The target was a DUF4123 domain-containing protein from Prevotella, or possibly one domain of it.

Target sequence: MVMDILENQALLNGKDIWKEYHAFLREEKEGEQKNLEALLTPAKMKAHVAVAFREEDGEKYSDRLSPRSEARDIKLHFAIIADSKAQFLQRYRRFVQALKTGNDGWLVWNFPPLALEIRTFVTEFTPFDALTNLWVEEAHCGAFHAVFREPKPTF

Starting minibinder sequence: MSREERIDLIVKILLEILGFDDPQDKFYDPQTFEEGKRKFRKFSDDFLDDMLQTSTEVLEDIEQ

All the structures and binding effects here were computed rather than measured, so they may be mistaken.

We begin with F47E, in the binder's third helix. This replacement was predicted to strengthen binding relative to the starting design, and it became the current lead. The phenylalanine had rested against the target's K85 and W135, whereas the glutamate only grazed W135. Nearby, binder F43 gained contact with target T132, and binder D50 formed a hydrogen bond to W135. Removing the ring may have let those neighbors settle differently, since the glutamate's own contacts did not explain the gain.

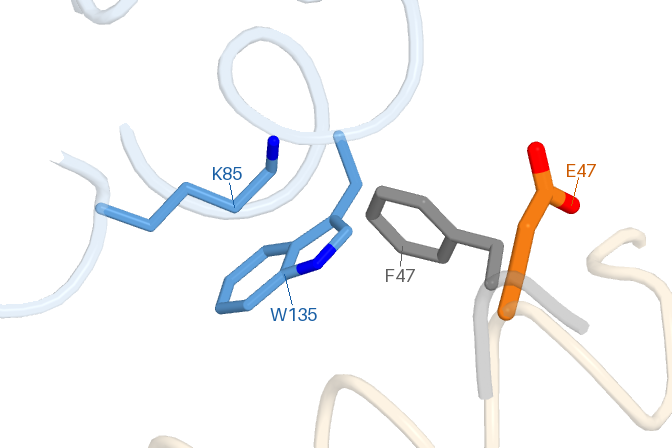
Binder replacement F47E beside target K85 and W135, with the old side chain in gray, the new one in orange and target residues in blue. Dashes in these pictures mark polar contacts in a single prediction; the text counts only contacts that most of the models share.

The second trial, V58Q, farther along that helix, was predicted to weaken binding severely. The valine had nestled against A86, L89 and Q90 on a target helix. With glutamine, the binder could not be placed reliably, so there were no new contacts to trust. A long polar side chain probably suited this largely nonpolar patch poorly.

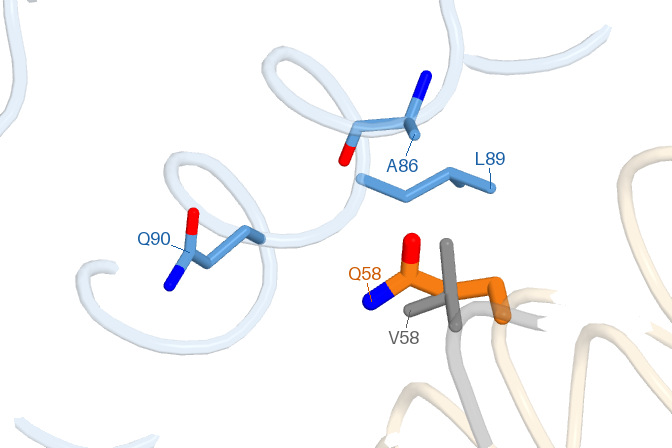
Binder replacement V58Q with target A86, L89 and Q90.

Next came I17D, in the binder's first helix, and it was predicted to be very harmful. The isoleucine had lain along target R93 while its backbone accepted a hydrogen bond from that residue. The variant's position on the target was uncertain. An aspartate near an arginine looks attractive, but arginine also has a hydrocarbon stem, and covering it may have mattered more than matching the charge.

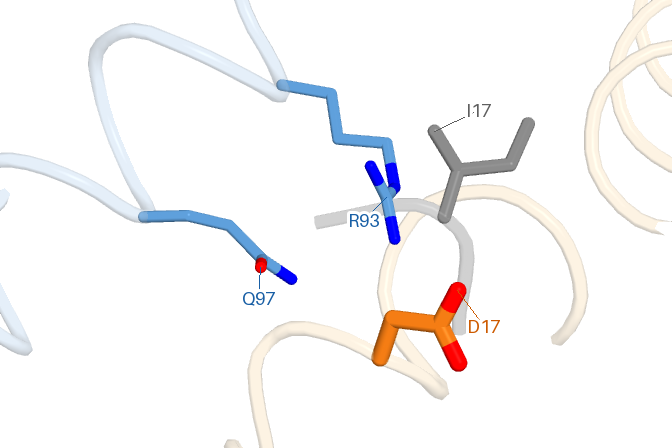
Binder replacement I17D, laid onto the earlier design's pose, with target R93 and Q97.

In the fourth trial, K26P, in the loop after the first helix, was predicted to be harmless but no improvement, and it was not kept. Neither lysine nor proline touched the target consistently. The loop apparently had room for proline's restricted backbone.

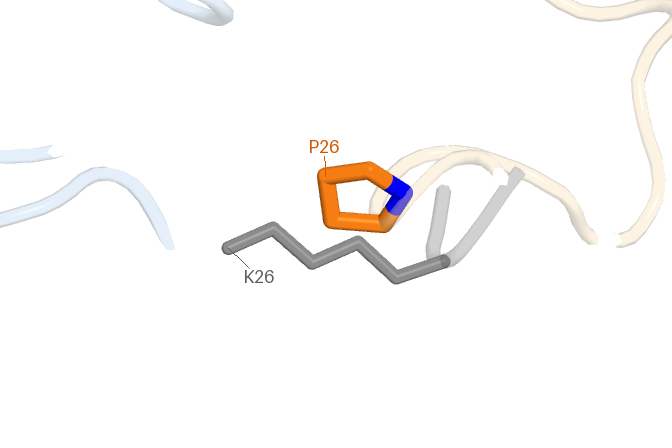
Binder replacement K26P, with no target residue close enough to be drawn.

The fifth trial returned to the third helix with V58N, which was predicted to weaken binding greatly. Asparagine stayed against target L89 and hydrogen bonded to the backbone of A86, but lost the valine's contact with Q90. Elsewhere, the backbone of binder L18 gained a hydrogen bond to target Q97, and binder E35 no longer sat near the similarly charged target D129. Those apparent benefits were not enough. Both amides had now fared badly at position 58, suggesting a preference for a nonpolar side chain.

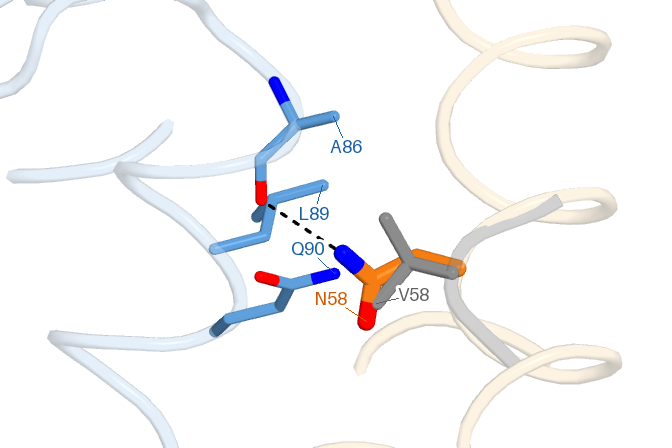
Binder replacement V58N with target A86, L89 and Q90.

Trial six combined L18V in the first helix, F27Y in the following loop and F40L in the second helix. Together they were predicted to be harmful. Valine at 18 kept the leucine's contact with target Y92 but no longer reached R93. Leucine at 40 only brushed target T132, where phenylalanine had met both T132 and F128. Tyrosine at 27 retained target K100, V122 and F125, lost T123 and hydrogen bonded to the V122 backbone. The smaller side chains may have left gaps, although this trial could not separate the replacements.

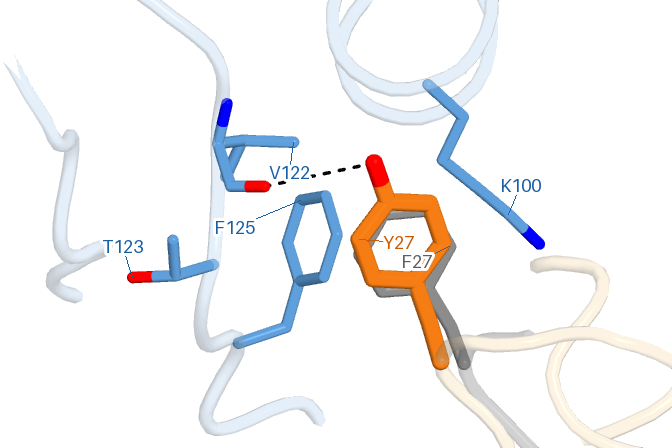
Binder replacement F27Y with target K100, V122, T123 and F125.

For F20E, in the same loop, the prediction was much weaker binding. The phenylalanine had filled a hydrophobic patch formed by the target's V96, F125 and P127. Glutamate gave that up for a salt bridge with target K100. An ion pair, which must compete with water, was probably poor compensation for uncovering that surface.

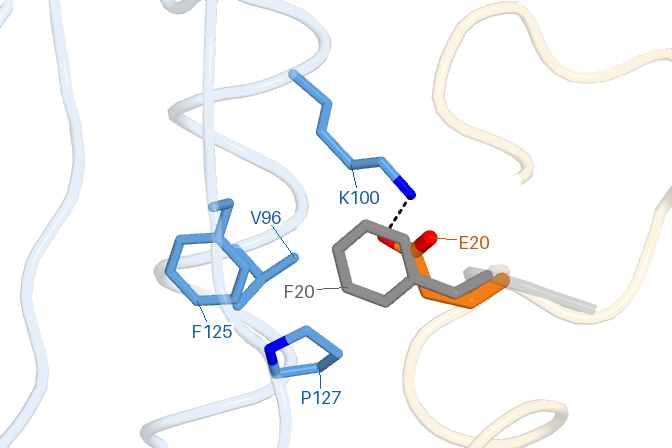
Binder replacement F20E with target V96, K100, F125 and P127.

Trial eight, L14Y in the first helix, was predicted to weaken binding. Leucine had sat among the target's L89, F128 and L131. Tyrosine kept L131 and reached W135, but left the other two. Its larger ring may have been a poor fit for this space, particularly against F128.

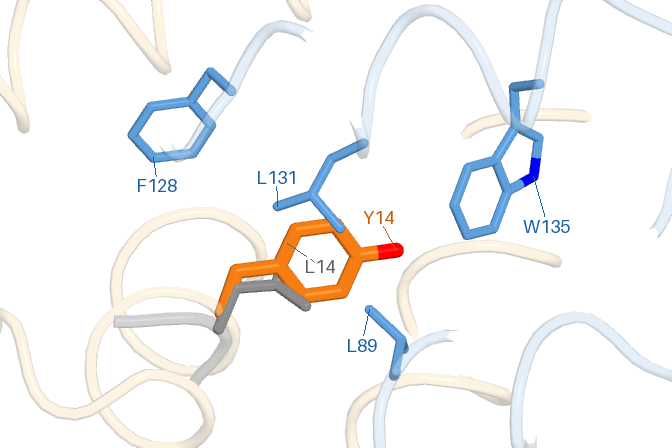
Binder replacement L14Y with target L89, F128, L131 and W135.

Trial nine joined L14Y to G19E in the loop and F40V in the second helix, a combination predicted to be very harmful. No dependable complex emerged. In the current lead, binder L14 and F40 had both touched target F128, and the backbone of G19 had hydrogen bonded to target K100. The result was worse than for L14Y alone, suggesting an added cost from losing the flexible glycine, shrinking the phenylalanine, or both.

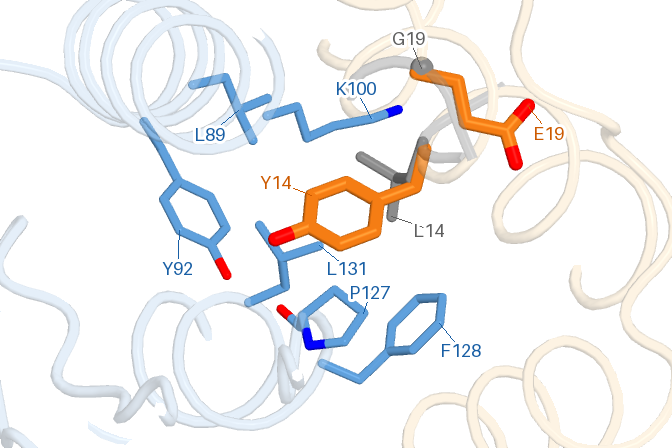
Binder replacements L14Y and G19E, laid onto the earlier design's pose, with target L89, Y92, K100, P127, F128 and L131.

At the same first-helix position, L14I was predicted to be helpful, and it joined F47E in the current lead. Isoleucine let go of target L89, as tyrosine had, but held both F128 and L131. Binder K39 gained contact with F128, and binder F40 shifted from target T132 to L131. The differently branched side chain seemed to let the binder fit better around F128 and L131.

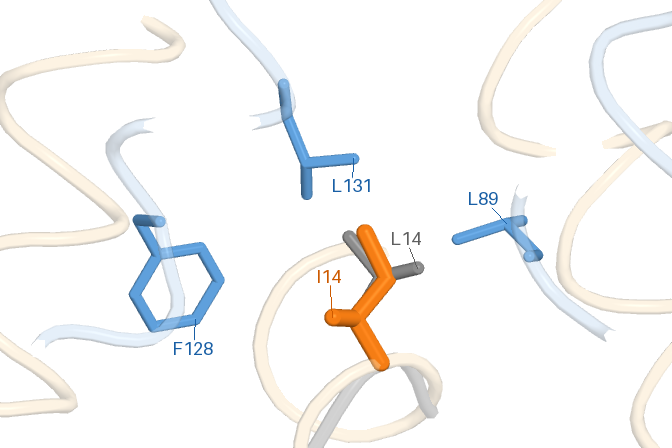
Binder replacement L14I with target L89, F128 and L131.

Trial eleven made G36W in the second helix, with D61S and I62Y in the third. The set was predicted to weaken binding sharply. Glycine had only skimmed target F128, while tryptophan reached Y92, P127 and L131. Serine lost the aspartate's faint contact with target Q90, and tyrosine lay against R93 as isoleucine had. Although binder F27 picked up target E124 and F125, binder V11, I14 and L15 all lost F128. The tryptophan may have wedged the first helix away, but it was not tested alone.

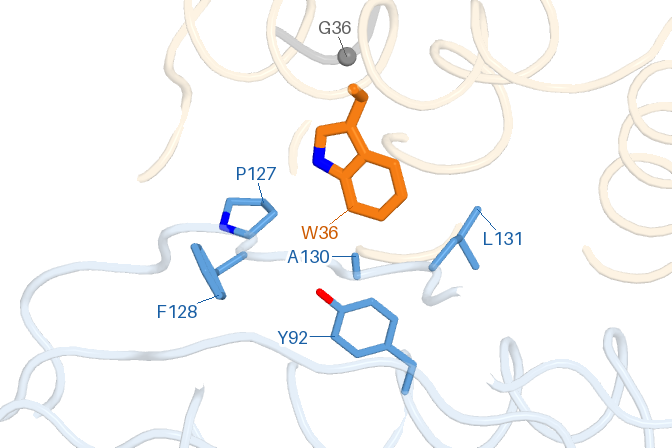
Binder replacement G36W with target Y92, P127, F128, A130 and L131.

Then came G36D by itself, with a large predicted weakening of binding. Aspartate pressed against target F128, but binder T32 lost its contacts with P127 and F128. Binder E35 again moved clear of target D129, without rescuing the design. Glycine's lack of a side chain probably let this helix approach closely, and aspartate put both bulk and charge against a nonpolar ring.

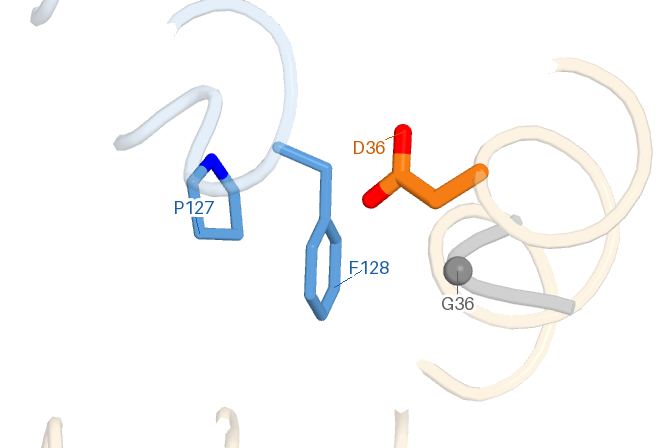
Binder replacement G36D with target P127 and F128.

Trial thirteen tested the loop replacement F27Y alone. It was predicted to leave binding about the same, and the current lead stayed. Tyrosine kept target K100 and V122, traded T123 for F125 and again hydrogen bonded to the V122 backbone. Either ring seemed to serve. That pointed toward L18V or F40L as the trouble in trial six, although the lead had changed since then.

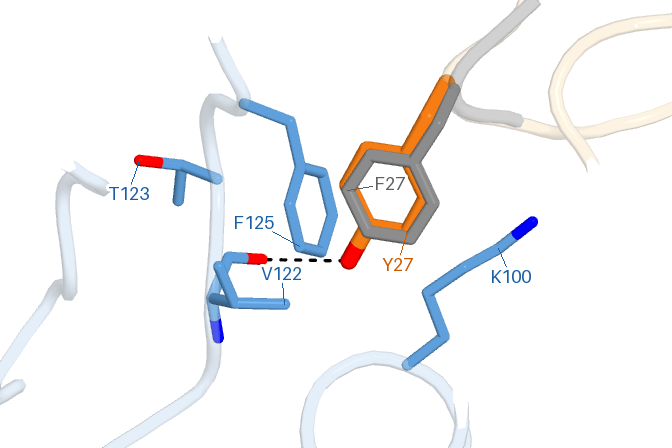
Binder replacement F27Y with target K100, V122, T123 and F125.

With S55W, in the third helix, binding was predicted to weaken drastically. The small serine had made only glancing contact with target L89, and the tryptophan variant could not be positioned with confidence. There was probably too little room for so large a ring.

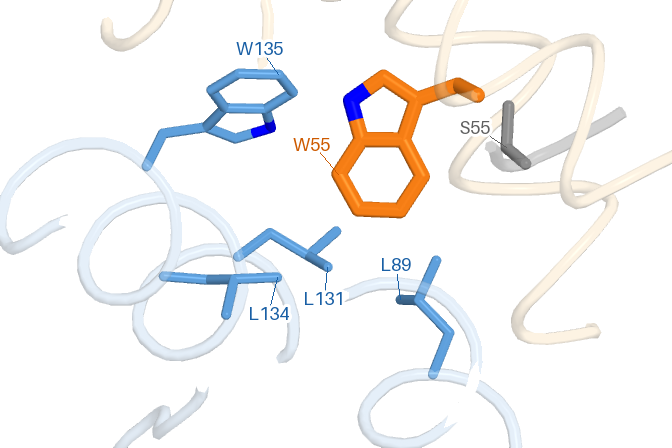
Binder replacement S55W with target L89, L131, L134 and W135.

Trial fifteen brought together L18F in the first helix with T54F and V58M in the third. These were predicted to be very harmful. The original side chains had met the target along one helix: L18 at Y92 and R93, T54 at K85 and A86, and V58 at A86, L89 and Q90. The variant's binding arrangement was unreliable. All three replacements were larger, so crowding was plausible, but none could be singled out.

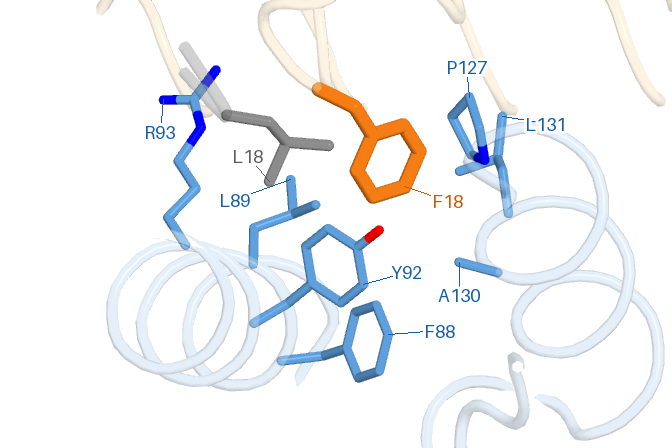
Binder replacement L18F with target F88, L89, Y92, R93, P127, A130 and L131.

Trial sixteen placed D50S, M51L and D61E in the third helix. They were predicted to strengthen binding, and all three entered the current lead. Position 50 exchanged a salt bridge with target K85 for a hydrogen bond to W135. Leucine at 51 settled against W135, where methionine had lacked a stable contact. At 61, the longer glutamate turned a faint touch on target Q90 into a hydrogen bond. Binder F27 gained target F125, while binder F20 and T32 lost P127 and binder K39 lost F128. Better engagement of W135 and Q90 may have outweighed the losses, but the credit belonged to the set.

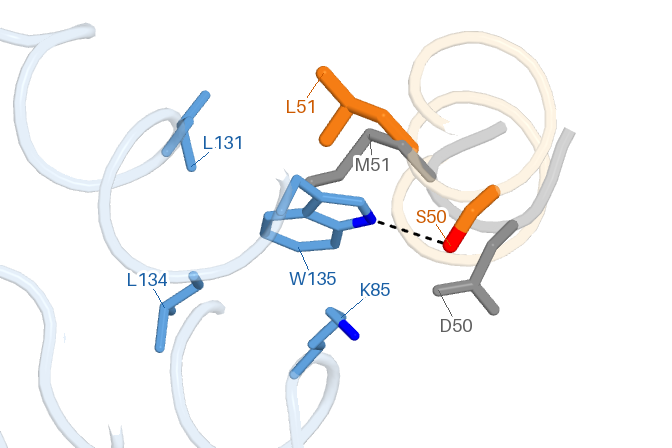
Binder replacements D50S and M51L with target K85, L131, L134 and W135.

Trial seventeen combined I14G in the first helix, G19M in the loop and V58I in the third helix, and was predicted to weaken binding greatly. No trustworthy placement was found. The replacements removed the side chain touching target F128 and L131, altered the glycine whose backbone bonded to K100, and enlarged the residue facing A86 and L89. Any of them could have contributed.

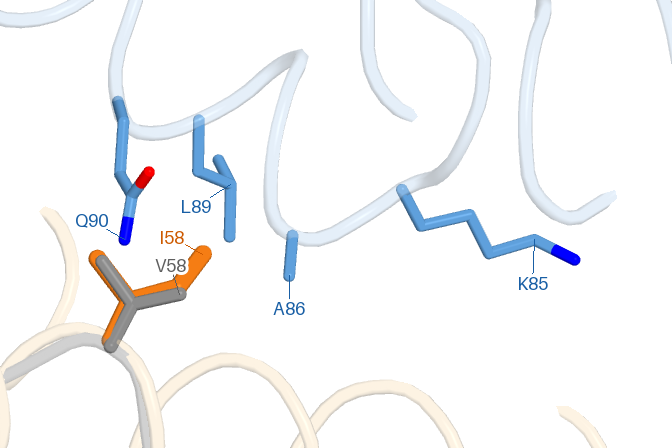
Binder replacement V58I, laid onto the earlier design's pose, with target K85, A86, L89 and Q90.

The best design overall was therefore the one from trial sixteen, carrying L14I, F47E, D50S, M51L and D61E. It was predicted to bind much more strongly than the starting design, with a confidently modelled interface.

Final sequence: MSREERIDLIVKIILEILGFDDPQDKFYDPQTFEEGKRKFRKFSDDELDSLLQTSTEVLEEIEQ

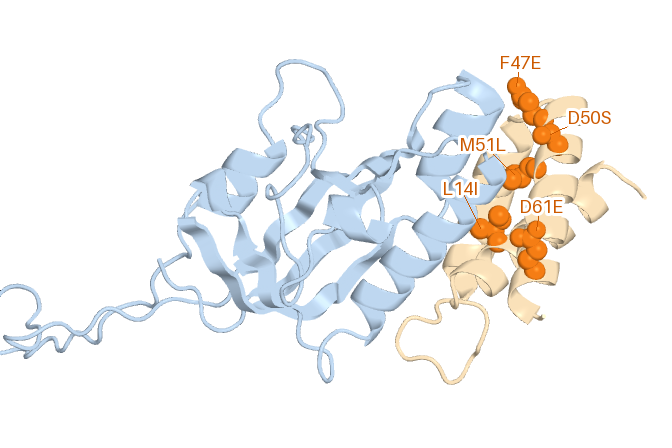
The whole final complex, with the target in pale blue, the binder in pale orange and the side chains that differ from the start as orange spheres.

So what did this target want? The predictions favored a close hydrophobic fit around its F128 and L131, supplied by binder V11, I14, L15 and F40, with T32 alongside. Isoleucine was the best residue tried at 14, and glycine the best at 36. In the binder's loop, they favored F20 against target V96 and F125, and either phenylalanine or tyrosine at 27, while the G19 backbone and D25 provided polar partners for target K100.

Along the target's helix from K85 to R93, the predictions favored nonpolar side chains of moderate size: binder I17 and L18 near R93, and V58 against A86 and L89, with a small residue at 55. Around target W135, they favored glutamate over phenylalanine at binder position 47, and S50 with L51 as part of a set that included E61 reaching Q90.

The predictions argued against putting bulky rings into tight spaces, and against trading the nonpolar contacts at binder positions 17, 20 and 58 for polar or charged groups, even when a new hydrogen bond or salt bridge came with the trade.